Client: The target is an aromatic-ring-hydroxylating dioxygenase beta subunit: MSAHRNDAEFRRQVEDFLYLEASYLDRPDLDRWIELYTDDGTYWMPAVEDQEDPHNHLSLIYDDRVMMEIRRRNFVHPRAASKDYAVRCSHLIGNVRITEFDEATGNCTVTSNFHCAYWYWEEQTLFAGTYRHELVMTDEGLRIRHKRVDLINADAVHGAIIIYL

My starting nanobody is: EVQLQESGGGLVQAGGSLRLSCAASGSISSGDIMGWYRQAPGKQREVVAVILDDSFTYYVDSVKGRFTISRDNAKNTVYLQMNSLKPEDTAVYYCNVRDMFNSVMAEWGKGTLVTVSS

In silico complex, binder last:
């Protein structure tokens, strides 16, 4: 009954997965968050909305799984002076749409909107934009092969973005 | 603004060695992450080696024990010493520099071709 995989039940499964990811980012629990990715998984925040190739232009963030693990390790590095000013955030995810679905594999492409309220050094900032998740179905459930994050102000001058969105 | 230029590629027989260099046209600090990637025709670009500082390096399993990444911050240069080369190491090699808190400080360079013949 492959066609029903696009029904309300599968949509809820996809939504719950995106909410699980957001919860890991909000805690933060980057160990669990990185485990949501496949071994070849990537996270991409392009600097221009129409960028289709992360290798031909600068990106705000473009990380493979190796780089995600390096940043996680160094984000909690023992010499970090600002441990008392830990980053806190709150994600809201909405407008979830499954735009592609492969009945043979269960793989799908999902678009959504997000807002992330971000607290650091006594300041609150809002990031807003859209996600595109390329999800694969595995024996252990959904996993992320590619996550694209398009900020509505991607082409603005940004300071350090020290979190994953 | 940092611009990157790779060099040191060439044709080498299996079992041989090459040393790649990547010069940056801007300042690289000790906190920046530097790495080497490679891309064979028709394949995705893959990480080869990453260095943060003298105490942290990463190598993909296929090159462990054969390749050594190093950096010279005074010369704004990262190196890849490649020993015991195999035909499957044939690829265009690219360097990259990233801030610990920003993903990319420079556009990818043009790369340097390494060809390993049997």
């Amino acid at each position: 009954m492959s066609a029903h995989r696009n029904d309300a039940e599968f949509r809820r499964q996809v939504e719950d997965f995106l909410y699980l990811e957001a919860s890991y980012l909000d805690r933060p629990d980057l160990d669990r968050w990185i485990e949501l990715y496949t071994d070849d998984g990537t996270y991409w925040m392009p600097a221009v909305e129409d960028q289709e190739d992360p290798h031909n232009h600068l990106s705000l963030i473009y990380d493979d799984r190796v780089m995600m693990e390096i940043r996680r390790r160094n984000f909690v590095h023992p010499r970090a002076a600002s441990k008392d000013y830990a980053v806190r955030c709150s994600h809201l995810i909405g407008n979830v749409r499954i735009t592609e679905f492969d009945e043979a594999t269960g793989n799908c492409t999902v678009t959504s909107n997000f807002h992330c309220a971000y607290w650091y050094w006594e300041e609150q900032t809002l990031f807003a934009g859209t996600y595109r998740h390329e999800l694969v179905m595995t024996d252990e459930g959904l996993r992320i092969r590619h996550k694209r994050v398009d900020l509505i102000n991607a082409d603005a001058v940004h300071g350090a973005i020290i979190i994953y969105l | 603004e940092v611009q990157l230029q790779e060099s040191g590629g060439g044709l080498v027989q299996a079992g041989g060695s090459l040393r790649l260099s990547c010069a940056a046209s801007g300042s690289i600090s000790s906190g920046d992450i530097m790495g080497w990637y490679r891309q064979a025709p028709g394949k995705q670009r893959e990480v080869v080696a990453v260095i943060l500082d003298d105490s942290f390096t990463y190598y993909v399993d296929s090159v462990k024990g054969r390749f050594t990444i190093s950096r010279d911050n005074a010369k704004n240069t990262v190196y890849l010493q490649m020993n015991s080369l195999k035909p499957e190491d044939t690829a265009v090699y690219y360097c990259n520099v990233r801030d610990m808190f920003n993903s990319v400080m420079a556009e990818w360079g043009k790369g340097t071709l390494v060809t390993v013949s049997s």

Where do they meet?

Consultant: Numbering each chain sequentially, without an antibody scheme, the site spans the target's helix from Val66 to Asn74, the stretch from His55 to Asp63, and a loop around Ile161. The binder's CDR2 faces the helix, while CDR3 reaches all three. Every structure and outcome here is a computer prediction of binding, not a measurement.

Client: What about M105S with A106D, in CDR3?

Consultant: That candidate scores below the start, which remains the template. Both original residues only graze target Leu58, so their contacts do little to explain why the model now finds no reliable placement.

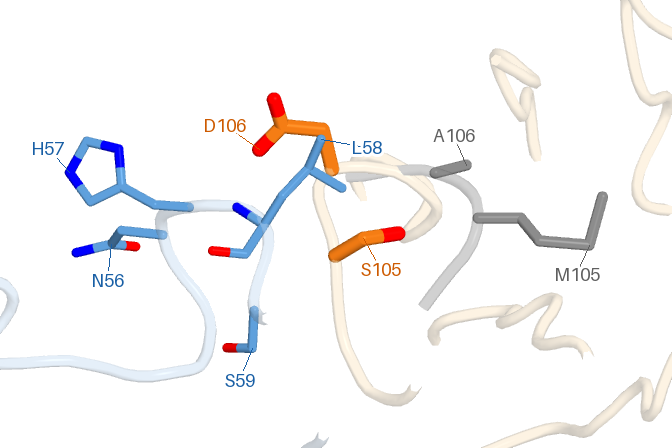
M105S and A106D overlaid on the earlier pose near target Leu58 and Ser59, with old side chains gray, new ones orange and target residues blue. Only one of the repeated predictions is pictured each time, with dashes for its possible hydrogen bonds; the description keeps to bonds found in a majority of the models.

Client: And V50A with F56A, in CDR2?

Consultant: This one is far less likely to bind, by the model. Binder Val50 and Phe56 rest against target Ile70, with Phe56 also reaching Arg73. Two alanines probably leave too little hydrophobic surface, and no dependable pose emerges.

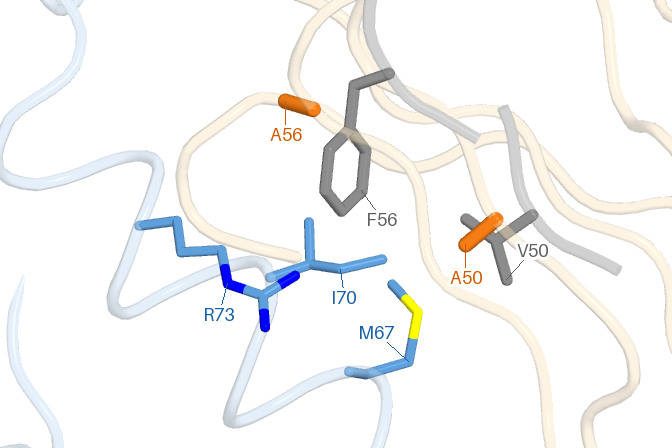
V50A and F56A beside target Met67, Ile70 and Arg73.

Client: L52E in CDR2, plus D99G in CDR3?

Consultant: It scores far above the start and becomes the template. Where leucine hardly reaches target Asn74, Glu52 hydrogen-bonds to it and forms a salt bridge with Arg73. Binder Gly99 keeps the backbone hydrogen bond to target Arg71. The pose shifts, pairing binder Met105's backbone with target Leu60. The charge match plausibly helps, though glycine's flexibility could too.

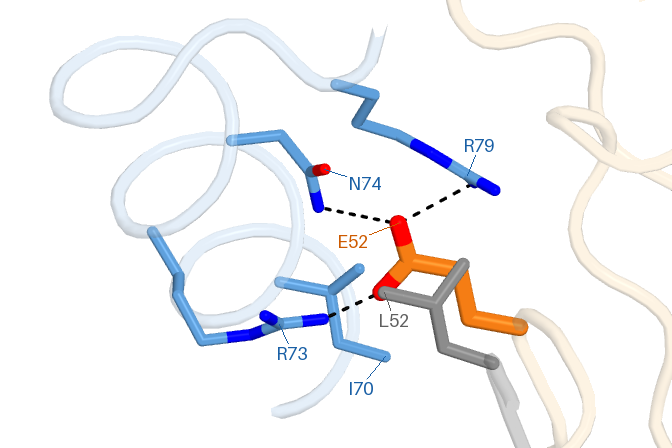
L52E beside target Ile70, Arg73 and Asn74.

Client: M100L and M105F, both in CDR3?

Consultant: The model makes this more likely to bind, so both changes carry forward. Binder Leu100 lies against target Arg71 and Asn74, as methionine does, and adds a backbone hydrogen bond to Arg71. Phe105 preserves the backbone pairing with target Leu60. The added bond may help, but neither change is tested alone.

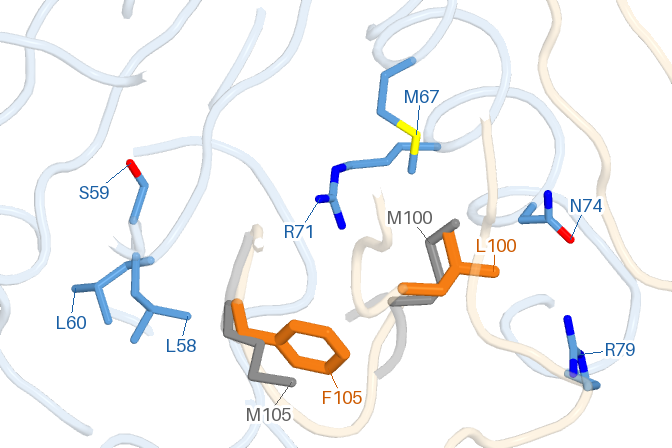
M100L and M105F with target Leu58, Leu60, Arg71 and Asn74.

Client: Y58I in CDR2, with F101N and A106H in CDR3?

Consultant: These put the candidate far below the template. Binder Ile58 keeps target Val66 and adds Ile70, but Asn101 gives up the ring's packing on target Asn74, Phe75 and Ile162. His106 leans on target Tyr62 instead of pairing with Ser59's backbone, and the neighbouring Leu60 pairing goes too. Either CDR3 change could be responsible.

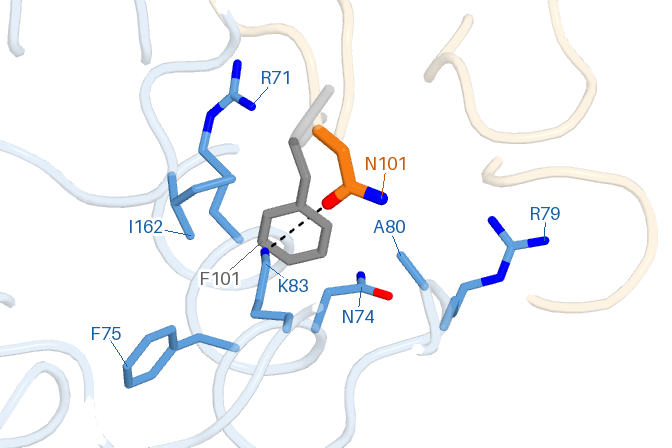
F101N near target Asn74, Phe75 and Ile162.

Client: How about F56R and F101Y?

Consultant: It scores about level with the template, which stays. Binder Arg56 trades packing on target Ile70 and Arg73 for a hydrogen bond to Asn74, and sits near Arg73's like charge. Tyr101 also bonds to target Asn74 and rests against Arg79. Gains and losses may cancel.

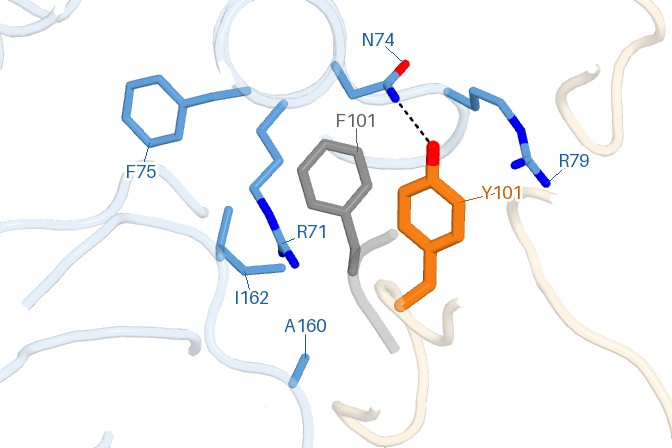
F101Y near target Asn74, Arg79 and Ile162.

Client: I33V in CDR1, with A106S?

Consultant: By the model it is about as likely to bind, and the template stands. Binder Val33 covers target Met67 and Ile70 as isoleucine does, and Ser106 retains alanine's backbone bond to target Ser59. These modest changes seem tolerated.

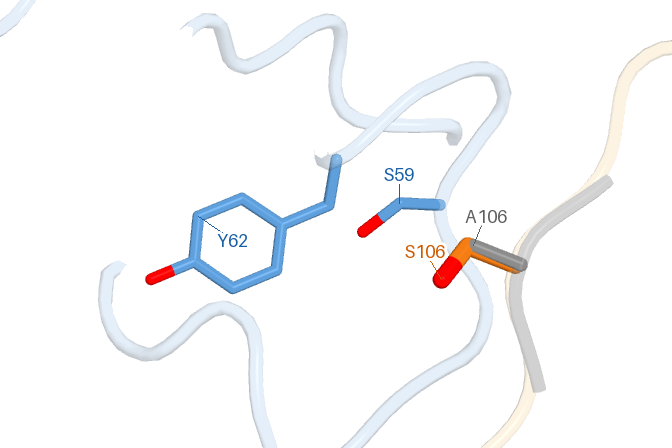
A106S beside target Ser59 and Tyr62.

Client: I33V with N102S and A106N?

Consultant: That falls far below the template. Binder Val33 keeps its contacts, and position 102 only brushes target Ala160 either way. Asn106 bonds to target Tyr62's backbone instead of Ser59's, and binder Phe105 loses its Leu60 pairing. I suspect the larger side chain at 106 disturbs the backbone alignment.

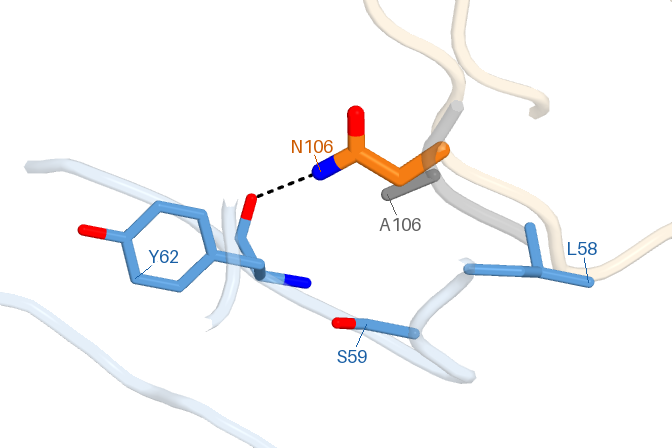
A106N beside target Leu58, Ser59 and Tyr62.

Client: A106L with E107F?

Consultant: The model rates it far less likely to bind. Binder Leu106 keeps the Ser59 bond and adds packing on target Tyr62, while Phe107 meets target Leu58 as glutamate does. However, binder Arg98 loses its salt bridge to target Asp63, and framework Trp108 its bond to Pro54. Extra bulk may displace these neighbours.

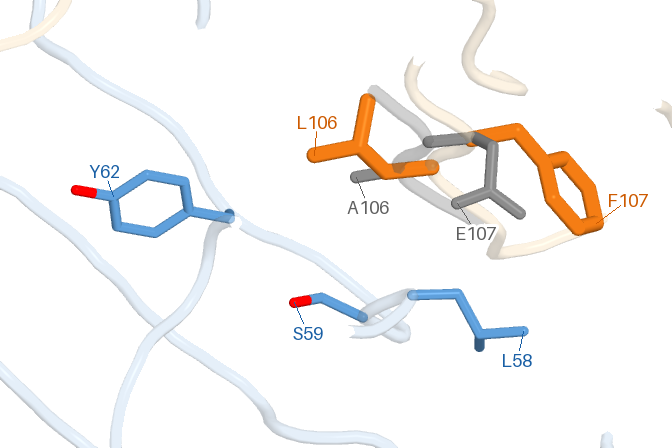
A106L and E107F beside target Leu58, Ser59 and Tyr62.

Client: F101Y paired with A106N?

Consultant: This pairing scores far below the template. Binder Tyr101 only skims the target, Asn106 holds no lasting contact, and the backbone bonds to target Ser59 and Leu60 both vanish. Since tyrosine is tolerated alongside F56R, Asn106 is the likelier cause.

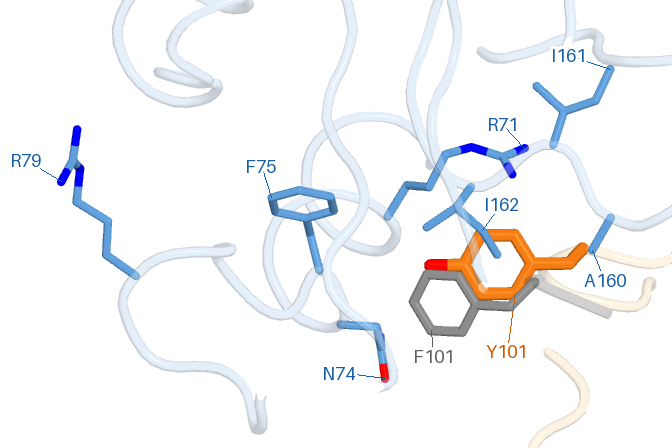
F101Y near target Arg71, Asn74 and Ile162.

Client: F56W and F101V?

Consultant: Together they are less likely to bind, by the model. Binder Trp56 preserves the packing on target Ile70 and Arg73, but Val101 loses target Asn74, Phe75 and Ile162, merely grazing Ala160. Valine is probably too short to replace the ring.

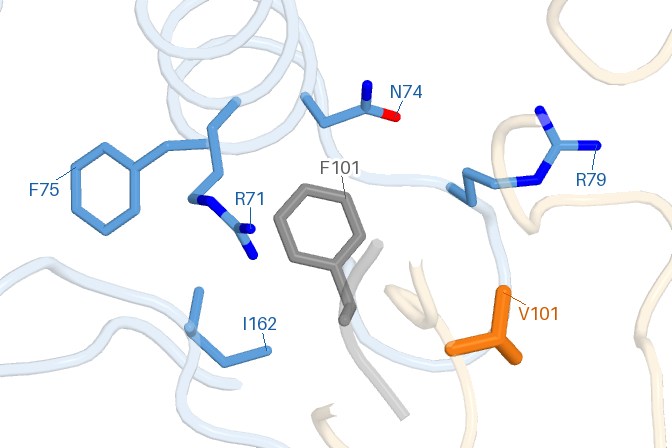
F101V near target Asn74, Phe75 and Ile162.

Client: L100V with N102F?

Consultant: The candidate lands below the template. Binder Phe102 gains packing on target Tyr120 and Ala160, while Val100 loses leucine's backbone bond to target Arg71 and its packing there and on Asn74. That loss may outweigh the gain.

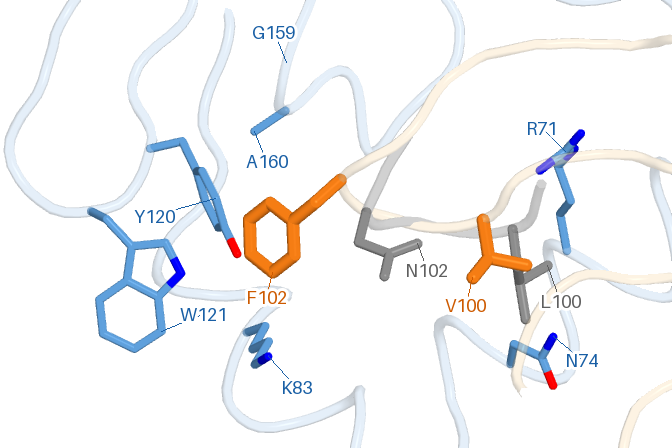
N102F and L100V with target Arg71, Asn74, Tyr120 and Ala160.

Client: E52F and R98M?

Consultant: This is far less likely to bind, and the model cannot settle on a pose. Binder Glu52's salt bridge to target Arg73 and Arg98's to Asp63 both need charges that the replacements lack. Removing them together is a likely explanation, though their shares are unknown.

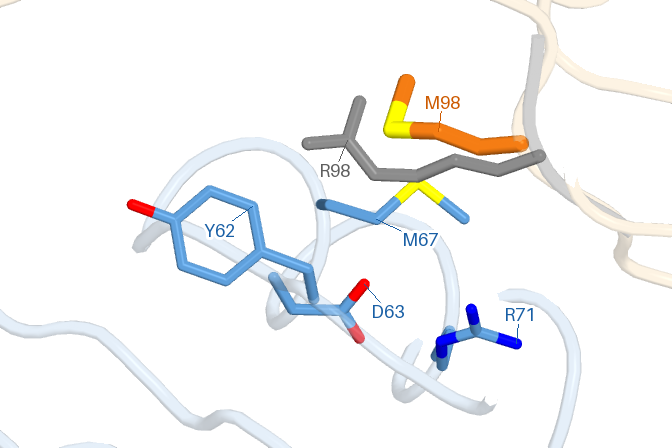
R98M overlaid on the earlier pose near target Tyr62, Asp63 and Met67.

Client: I33V, S103M and A106S?

Consultant: It scores above the template and replaces it. Binder Val33 and Ser106 keep their predecessors' contacts. The template's Ser103 has no stable partner, whereas Met103 nestles among target Ile61, Arg71 and Ile161 through Tyr164, and pairs with Ile161's backbone. The other two changes are neutral as a pair, which points to methionine filling this largely hydrophobic pocket, despite binder Phe105 losing its Leu60 backbone bond.

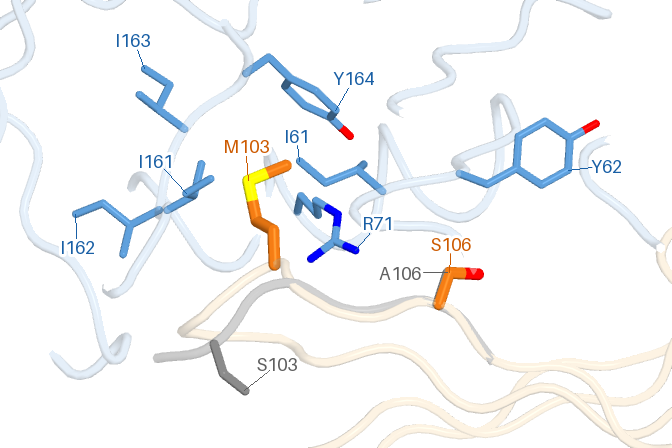
S103M and A106S, with the old binder overlaid on the new pose, near target Ile61, Tyr62 and Ile161 through Tyr164.

Client: F56W with R98N?

Consultant: That scores below the new template, so neither change is kept. Binder Trp56 again preserves its packing. Asn98 still touches target Met67 and removes a like charge near Arg71, but forfeits the Asp63 salt bridge and the bond to Tyr62's backbone. Those losses probably dominate.

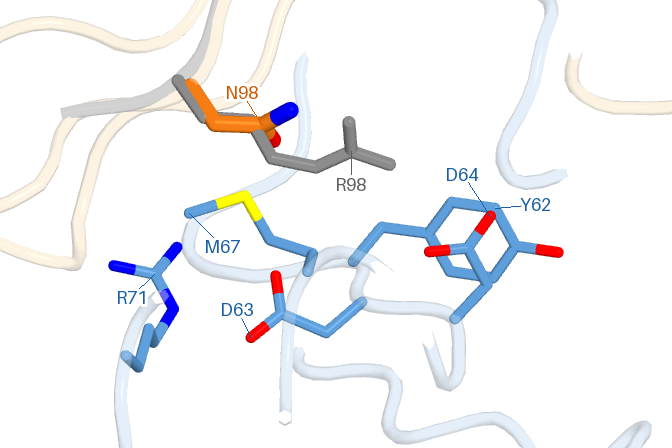
R98N near target Tyr62, Asp63, Met67 and Arg71.

Client: Which design comes out best?

Consultant: The one carrying I33V, L52E, D99G, M100L, S103M, M105F and A106S. It has a confidently predicted interface and is far more likely to bind than the start, by the model. Its sequence is: EVQLQESGGGLVQAGGSLRLSCAASGSISSGDVMGWYRQAPGKQREVVAVIEDDSFTYYVDSVKGRFTISRDNAKNTVYLQMNSLKPEDTAVYYCNVRGLFNMVFSEWGKGTLVTVSS

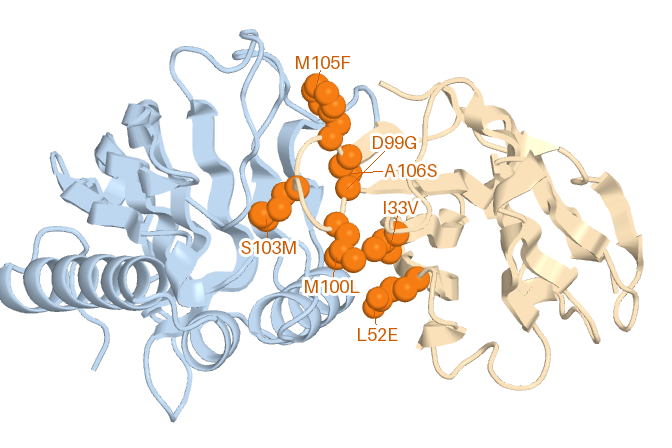
The final complex, with the target pale blue, the binder pale orange and side chains that differ from the start as orange spheres.

Client: So what does this target want?

Consultant: The predictions favor hydrophobic packing flanked by complementary charges. On the binder, that means glutamate at 52 for target Arg73, arginine at 98 for Asp63, and methionine at 103 for the pocket between Ile61 and the Ile161 loop. Binder Val33 and Phe56 cover the helix around target Ile70, Gly99 and Leu100 offer backbone bonds to Arg71, and Phe105 rests on Leu58 and Leu60. Position 101 appears to prefer an aromatic ring, and 106 a small alanine or serine, its backbone paired with target Ser59.

They disfavor larger residues at binder position 106, shorter ones at 100 or 101, removing the charge at 98, and trimming 50 and 56 together. Since every candidate combines changes, most of these preferences are inferences.